The target is N-methyl-L-tryptophan oxidase from the Terrabacteria group.

Target sequence: MTTTRTNVAVIGTGTMGSAIMWRLSERGIPAVGLEQFTPGHDRGSGHGESRIFRTAYHEDPAYVPMLRAALRGWRELGEQTGEPVLTMTGGLGIGPSTGVIVGGSLEAAKVHALTQEILDPAEFSARFPTQRLREGDTAIWEKDAGVIRPELAITGAVRRACELGASVRPESRVLGIEDGPGDTVLVRLDEEVIRADRVVVAAGAWIPGLLPEAQLPLTVERKILAWFPAADPTQFGPDRFPIFLRDSPEGTWYGFPTMDGKTVKIALHLGGRETDPDELDRVVHDEDTAPLRDLVRHYLPGLSSRPVRAAVCMYTNTPDGHFVIGNPLAYRNVTVVSACSGHGFKFAPVIGEIAADLSCGSTPEFPLELFDVNRFAD

Starting minibinder sequence: MTYKEFFLTATKEELEEILEYLKENHLELYNEVVKEWDINDEADRKDMSFLLAYYLDMIEDIVDELIKRR

The predicted pose of the binder on its target:
């Protein structure tokens, strides 16, 4: 049994773990990252070509200051790596004026004095001819929105962290975490024990198995992504077809400009099936895409409703849909980061800073009461 | 007129000729294009036409790339 010593170990180098390693390295604290798969893998929630960045945040106005910091962080990562991690397209919110997306976005914008355009139907049809409004829908536009490339973001953050002295151990499954001698933490692998001063657990859907005494009520939801061919792809580029979220009777759904110059990705935001992350059915069945096919047929003229590619991904959900970020009382020198519930990717640069602060005993810039690890214990 | 422009406005009769050609010459592609769709429904015709345009665009892209490599 080999014992390795390090200051900080980061368990999981997906969305949040890669950002945490990057931010620690920027502070001169290069971590050892432990990833059971490879960076940029498709076994978690950090794949699929594209993720939405948006600012007028219908989930809760409290997120908006973090989103401003995250935008700067995405630009920093792009500059440091030379990769097109973020492309600004603007964004559309569409649905009932008092609904979750439109009503929530307008409320967040009011709270934080963000500019929102409410588009009348004629103006909307002229600007977005490949989007069909329902009678009674309201359309709103914000400029500070766009597309993040998740595979570039994750591999870029890991690469940058390693250039600054971090190391990543792929295919390194963590079997357990326990108190070590003094104030250290022991991280058990198959043939090795890592003795760390601090541990950050950013293992996504696998967190409950690693930290059973934290009693985190995380569930995993199976989600479907599908890509629909465009008859004229020039009508679906980032300058003409922004990211969008729609609140329709069929459900809440979202889409992106074409990333491959041929197809458009569409997905449902809510309504997936609870599953086990180690037994996830990754085969797409006809019934999986049926709702998406109907949405494309009804609302997105210029796309064929026959998808030419589809994929399974997962959300790791909390009961209230807000993140978990903090130091669970049951563990010493352990920080947990579970920032998903279907909307966490865009925050990775700022959550990386927050986790780095917690690992160093510093006070984060942003309040964490919304993310309290103990909020479910009552 | 490009073939993309053609498919944006293809008539039912034009699409039927294409589908009959595919049925006789490329049966697997024919079956993929017509799967669950009704040629008599206007929305289904548009979906078929757009899918066909996509397939041709993919072939054009790889051919253009190969030409560049010469």
């Amino acid at each position: 049994m080999t014992t390795t010593r390090t200051n900080v170990a980061v368990i999981g180098t997906g969305t949040m773990g890669s950002a945490i390693m990057w931010r620690l390295s920027e502070r001169g604290i290069p971590a050892v990252g432990l990833e059971q798969f490879t960076p940029g893998h498709d076994r978690g929630s950090g794949h699929g070509e594209s993720r939405i960045f948006r600012t007028a945040y219908h989930e809760d106005p409290a997120y908006v200051p973090m989103l401003r910091a995250a935008l700067r962080g995405w630009r920093e990562l792009g500059e440091q790596t030379g990769e097109p991690v973020l492309t600004m397209t603007g964004g559309l919110g569409i649905g009932p004026s008092t609904g979750v997306i439109v009503g929530g976005s307008l409320e967040a914008a009011k709270v934080h004095a963000l500019t929102q355009e409410i588009l009348d139907p004629a103006e909307f049809s002229a600007r977005f001819p490949t989007q069909r409004l329902r009678e009674g829908d309201t359309a709103i536009w914000e400029k500070d929105a766009g597309v993040i490339r998740p595979e570039l973001a994750i591999t870029g953050a890991v690469r940058r962290a390693c250039e600054l002295g971090a190391s990543v151990r792929p295919e390194s499954r963590v079997l357990g975490i326990e108190d070590g001698p003094g104030d250290t933490v022991l991280v058990r692998l198959d043939e090795e024990v890592i003795r760390a001063d601090r541990v950050v657990v950013a293992a996504g859907a696998w967190i409950p198995g690693l930290l059973p005494e934290a009693q985190l009520p995380l569930t995993v939801e199976r989600k479907i992504l599908a890509w629909f061919p465009a008859a004229d792809p020039t009508q679906f580029g980032p300058d003409r077809f922004p990211i969008f979220l729609r609140d329709s009777p069929e459900g809440t759904w979202y889409g992106f400009p074409t990333m491959d110059g041929k197809t458009v990705k569409i997905a449902l935001h809510l309504g997936g099936r609870e599953t086990d992350p180690d037994e996830l059915d990754r085969v797409v069945h006809d019934e999986d895409t049926a709702p998406l096919r109907d949405l494309v047929r009804h609302y997105l003229p210029g796309l064929s409703s026959r998808p030419v590619r589809a994929a399974v991904c997962m959300y790791t959900n909390t009961p209230d849909g807000h993140f978990v970020i903090g130091n669970p009382l049951a563990y010493r020198n352990v920080t947990v980061v579970s920032a998903c519930s279907g909307h966490g990717f865009k925050f990775a640069p700022v959550i990386g800073e927050i986790a780095a602060d917690l690992s160093c005993g510093s006070t984060p810039e942003f309040p964490l009461e919304l993310f309290d690890v103990n909020r479910f214990a009552d | 007129m490009t073939y993309k422009e053609f498919f944006l406005t293809a008539t039912k009769e034009e699409l039927e000729e294409i589908l009959e050609y595919l049925k006789e010459n490329h049966l697997e592609l024919y079956n993929e294009v017509v799967k669950e769709w009704d040629i008599n429904d206007e929305a289904d015709r548009k979906d078929m036409s757009f899918l066909l345009a996509y397939y041709l665009d993919m072939i054009e892209d790889i051919v253009d790339e190969l030409i560049k490599r010469r």

Every structure and binding outcome here is a computed prediction, and nothing has been measured.

## Mutant 1: D41→E

True or false: would D41→E cost the binder some of its predicted binding?

Result: False; it is predicted to gain a great deal. In a binder loop, D41 only grazes the target's R297, and the longer E41 holds no lasting target contact. Elsewhere, the binder's K4 and E36 gain salt bridges to the target's D232 and R293, respectively, and its D47 adds a hydrogen bond to target S304. Binder K35 leaves target R306, and binder D57 lets go of target K262.

The edited residue's own contacts do not explain the gain, so the effect may be indirect. This mutant becomes the baseline, the best design so far, on which the next edit is made.

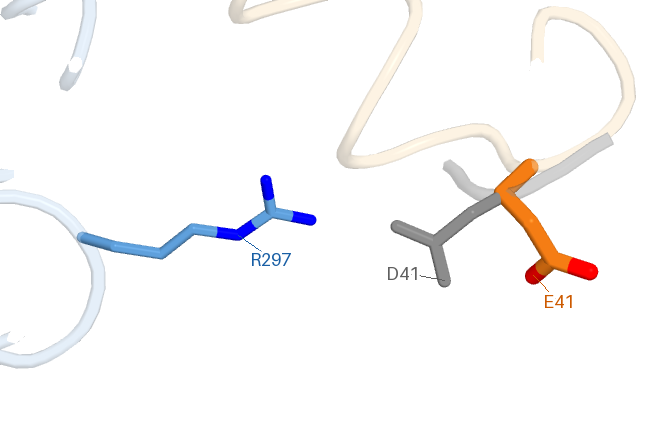
The binder's D41→E edit near target R297, with the old side chain in gray, the new one in orange and the target in blue. These views use one predicted model apiece and draw its polar contacts as dashes; some don't hold up in repeat predictions, and the text doesn't count them.

## Mutant 2: D47→Y

Does D47→Y undermine what the baseline already does well?

Result: Yes, it severely undermines predicted binding. D47, in the binder's fourth helix, forms a salt bridge with target R297 and nestles against the target's loop residues S304 and S305, hydrogen bonding to both. With tyrosine there, the binder cannot be placed reliably on the target. A bulky, uncharged ring probably fits poorly in a polar niche that suits a small carboxylate. The baseline keeps D47.

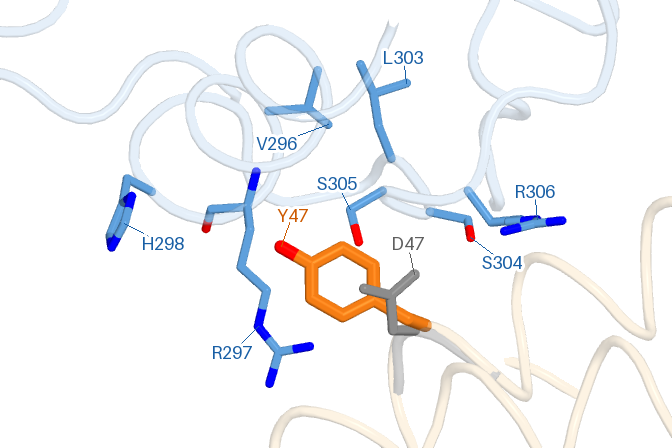
The D47→Y mutant laid onto the baseline's pose, with target residues including R297, S304, S305 and R306.

## Mutant 3: E32→W

In what direction, if any, would E32→W move binding?

Result: Sharply downward, in the prediction. From the binder's third helix, E32 makes a salt bridge with the target's loop residue R306. Tryptophan can stack against arginine, but it offers no countercharge and needs more room, and either difference could be responsible. The mutant yields no trustworthy pose in which to check, and E32 stays.

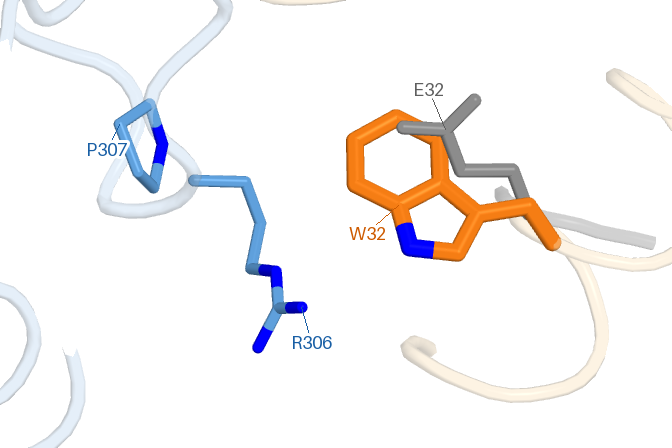
The binder's E32→W edit beside target R306 and P307.

## Mutant 4: W37→Q

Does the W37→Q mutant gain or lose affinity for the target?

Result: Neither; predicted affinity is about the same. W37, in a binder loop, rests against target R306, whereas glutamine only brushes R306 and R297. Binder K35 picks up a salt bridge with target D286, while binder D47 drops a hydrogen bond to target S304. Either the ring contributes little or the new charge pair makes up for it. With no clear gain, the edit is set aside.

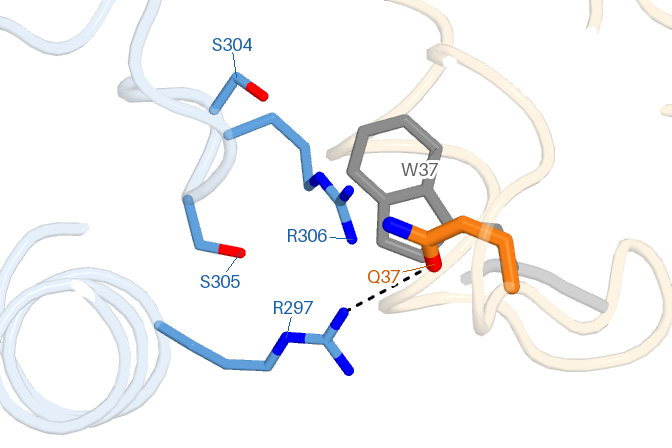
The binder's W37→Q edit with target R297, S304, S305 and R306.

## Mutant 5: L51→H

Would L51→H be a step backward for this binder?

Result: Yes, modelled binding worsens. L51, in the binder's fourth helix, lies against target R306. Histidine keeps that contact and adds hydrogen bonds to target S304 and the R306 backbone, while the binder's D44 and D47 lose their salt bridges with target R297.

New hydrogen bonds need not be a net gain. A polar group must shed water to make them, and histidine may not repay that cost here. The baseline is unchanged.

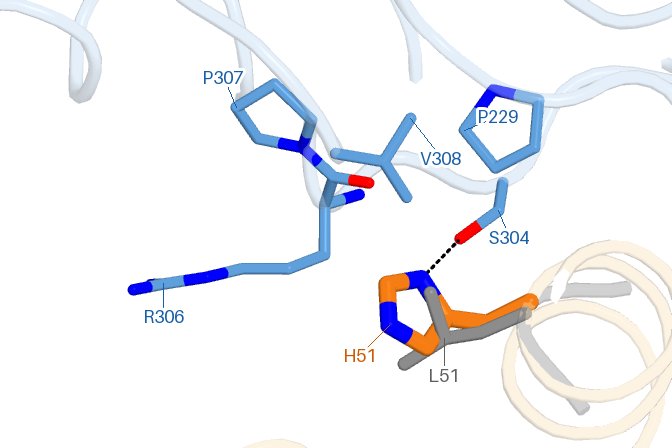
The binder's L51→H edit among target P229, S304, R306, P307 and V308.

## Mutant 6: K4→P

True or false: would K4→P cost the binder some of its hold on the target?

Result: False; its predicted binding improves. K4, in the binder's first helix, both touches target D232 and forms a salt bridge with it. Proline keeps the contact without the charge pairing. Binder L8 now settles against target A231, while binder Y55 leaves target V308.

Proline is often tolerated near the start of a helix, and its rigidity may help set this one where L8 can reach the target. P4 joins E41 in the baseline.

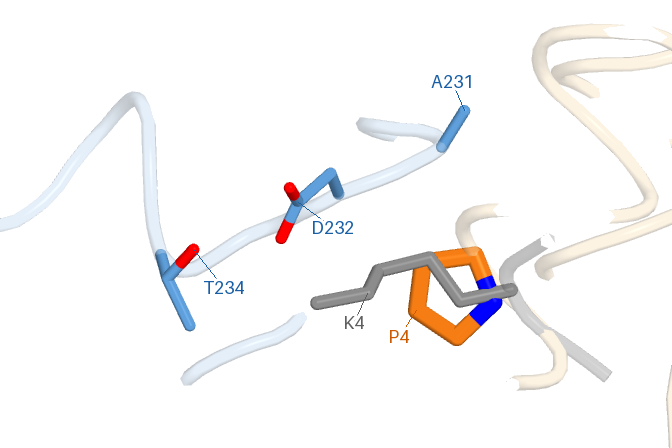
The binder's K4→P edit beside target A231, D232 and T234.

## Mutant 7: L8→K

Does L8→K undercut the baseline's fit to the target?

Result: Yes, predicted binding falls steeply. L8, also in the binder's first helix, meets the small nonpolar side chain of target A231. Lysine finds no stable partner, and the binder shifts position. Its P4 leaves target D232, and its E36 loses both the salt bridge to target R293 and the packing against R306.

New contacts from binder M58 and D61 to target K262 evidently do not compensate. The surface at A231 seems to prefer a hydrophobic neighbour, and L8 is retained.

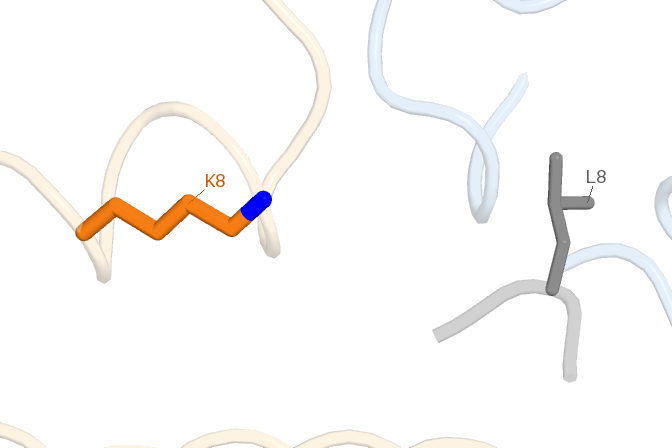
The L8→K edit, with the baseline binder laid onto the mutant's pose and no target residue near enough to draw.

## Mutant 8: D47→K

Which way, if at all, would D47→K move binding?

Result: Far downward, by prediction. The binder's aspartate pairs with target R297 and hydrogen bonds to S304 and S305. Lysine reverses the charge and lengthens the side chain, and no dependable bound arrangement emerges. Repulsion from the arginine and a poor fit against the serines are plausible causes. The edit is dropped.

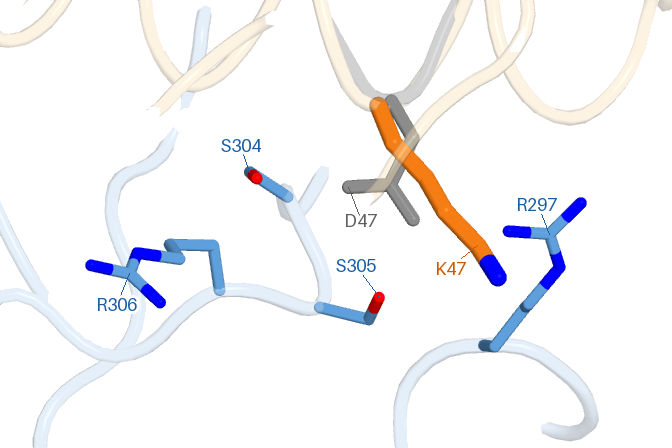
The D47→K mutant laid onto the baseline's pose, with target R297, S304, S305 and R306.

## Mutant 9: D47→S

Can you tell whether the D47→S mutant gains or loses affinity?

Result: It loses predicted affinity. At binder position 47, serine preserves the backbone hydrogen bond to target S304 and the hydrogen bonds to S305. It gives up the other hydrogen bond to S304, the snug packing against both serines and the salt bridge with target R297.

The loss is milder than with tyrosine or lysine, suggesting that a small polar residue can do part of aspartate's job. D47 remains.

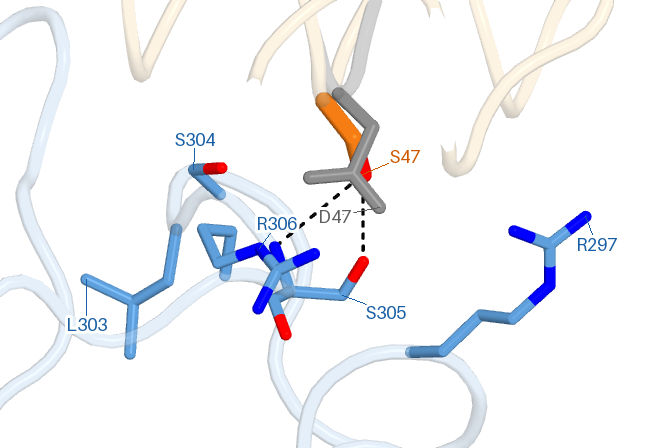
The binder's D47→S edit with target R297, L303, S304, S305 and R306.

## Mutant 10: P4→L

Would P4→L set this binder back?

Result: Yes, computed binding weakens. Leucine at binder position 4 touches target D232, as proline does. However, binder L8 loses target A231 and binder Y55 returns to target V308, reversing the exchange seen with K4→P.

Both lysine and leucine thus leave L8 disengaged, which supports the idea that proline acts through backbone shape. The baseline keeps P4.

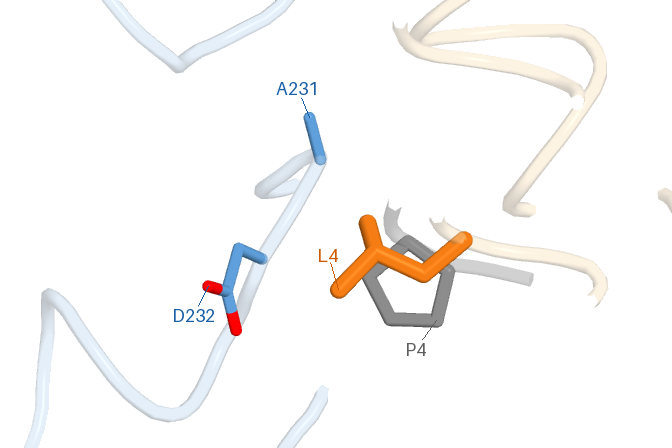
The binder's P4→L edit beside target A231 and D232.

## Mutant 11: D44→W

True or false: would D44→W take away some of the binder's affinity?

Result: True, and the predicted loss is large. D44, in the binder's fourth helix, forms a salt bridge with target R297, whereas tryptophan merely skims target R306. The binder's E32 loses its salt bridge to R306, and its E36 stops pairing with target R293 and packing against R306.

Binder V33, W37 and Y55 gain contacts with target R306, R293 and V308, respectively, without rescuing the mutant. The large ring appears to disturb charge pairs well beyond its own position, so the missing D44 salt bridge need not be the main cause. D44 stays.

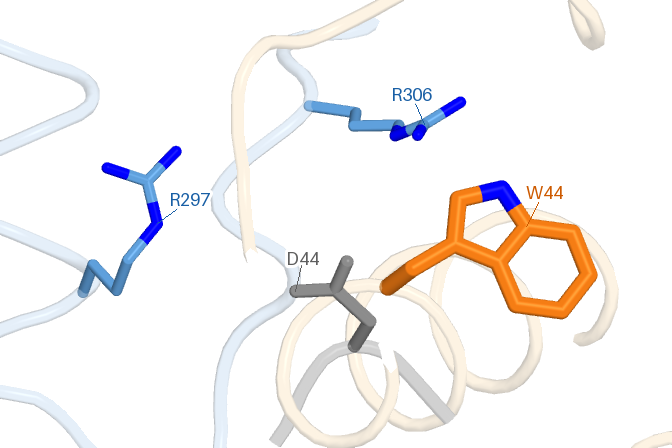
The binder's D44→W edit with target R297 and R306.

## Mutant 12: L51→Y

Does L51→Y undermine what the baseline has going for it?

Result: No, it builds on it, with better predicted binding. Tyrosine at binder position 51 keeps leucine's contact with target R306 and also reaches V308 on a target strand. Binder E32 now packs against R306 as well.

The binder's D44 and D47 lose their salt bridges to target R297, just as with L51→H, so that loss alone cannot decide the outcome. The likelier difference is that tyrosine's larger ring covers nonpolar surface that histidine misses. Y51 enters the baseline.

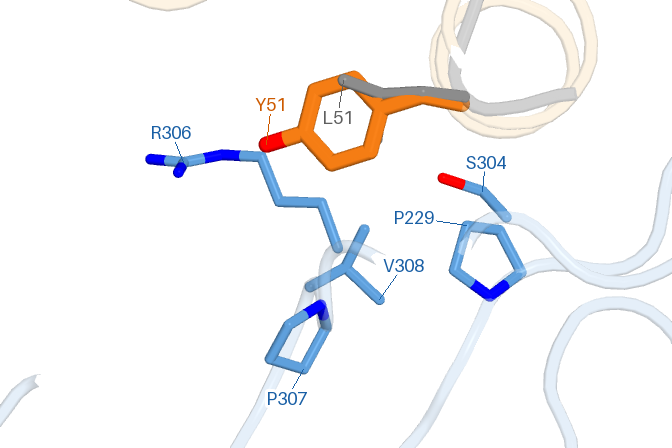
The binder's L51→Y edit among target P229, S304, R306, P307 and V308.

## Mutant 13: E36→W

In what direction, if any, would E36→W shift binding?

Result: In no clear direction; predicted binding stays about level. E36, in the binder's third helix, forms salt bridges with target R293 and R306 and leans against the latter. Tryptophan retains only the packing, and binder E32 also loses its packing and salt bridge with R306. The contacts do not explain why these losses cost so little. The baseline keeps E36.

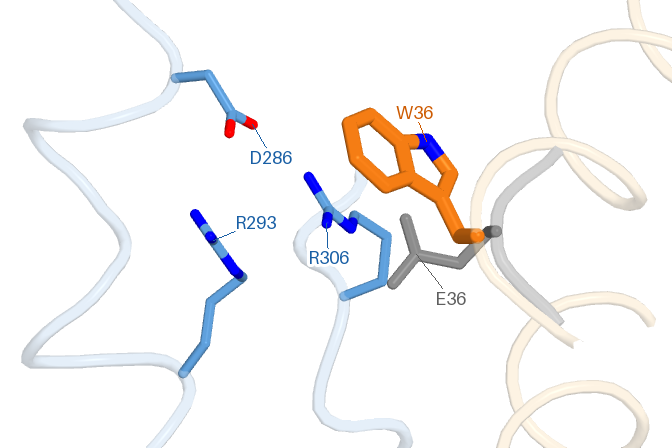
The binder's E36→W edit with target D286, R293 and R306.

## What the predictions favor

The best design overall is mutant 12, which carries K4→P, D41→E and L51→Y. It is predicted to bind far better than the starting design, with a confidently modelled interface.

Final sequence: MTYPEFFLTATKEELEEILEYLKENHLELYNEVVKEWDINEEADRKDMSFYLAYYLDMIEDIVDELIKRR

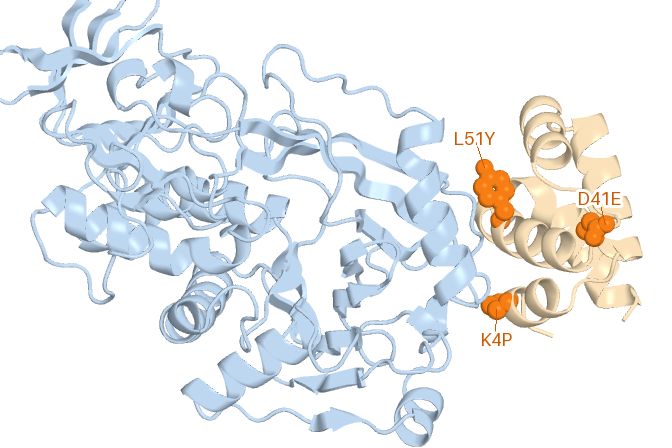
The whole final complex, with the target in pale blue, the binder in pale orange and the side chains of binder P4, E41 and Y51 as orange spheres.

The predictions favor a binder that grips the target loop from G302 to R306 with both polar and aromatic side chains. Binder position 47 does best with aspartate, compact and hydrogen bonded to target S304 and S305. Position 51 prefers tyrosine, spanning target R306 and V308, to leucine or histidine. Binder F50 covers target A231 and G302 to S304, and binder Y54 meets target P229, K262, T263 and V308, although neither ring is tested by an edit.

In the binder's first helix, the predictions favor proline at 4 and a hydrophobic leucine at 8, facing target D232 and A231. They also favor glutamate at binder position 32, opposite target R306, aspartate at 44 and, for unclear reasons, glutamate at 41. Positions 36 and 37 each tolerate the replacement tried. The binder edits to avoid are bulk or positive charge at 47, tryptophan at 32 or 44, and lysine at 8.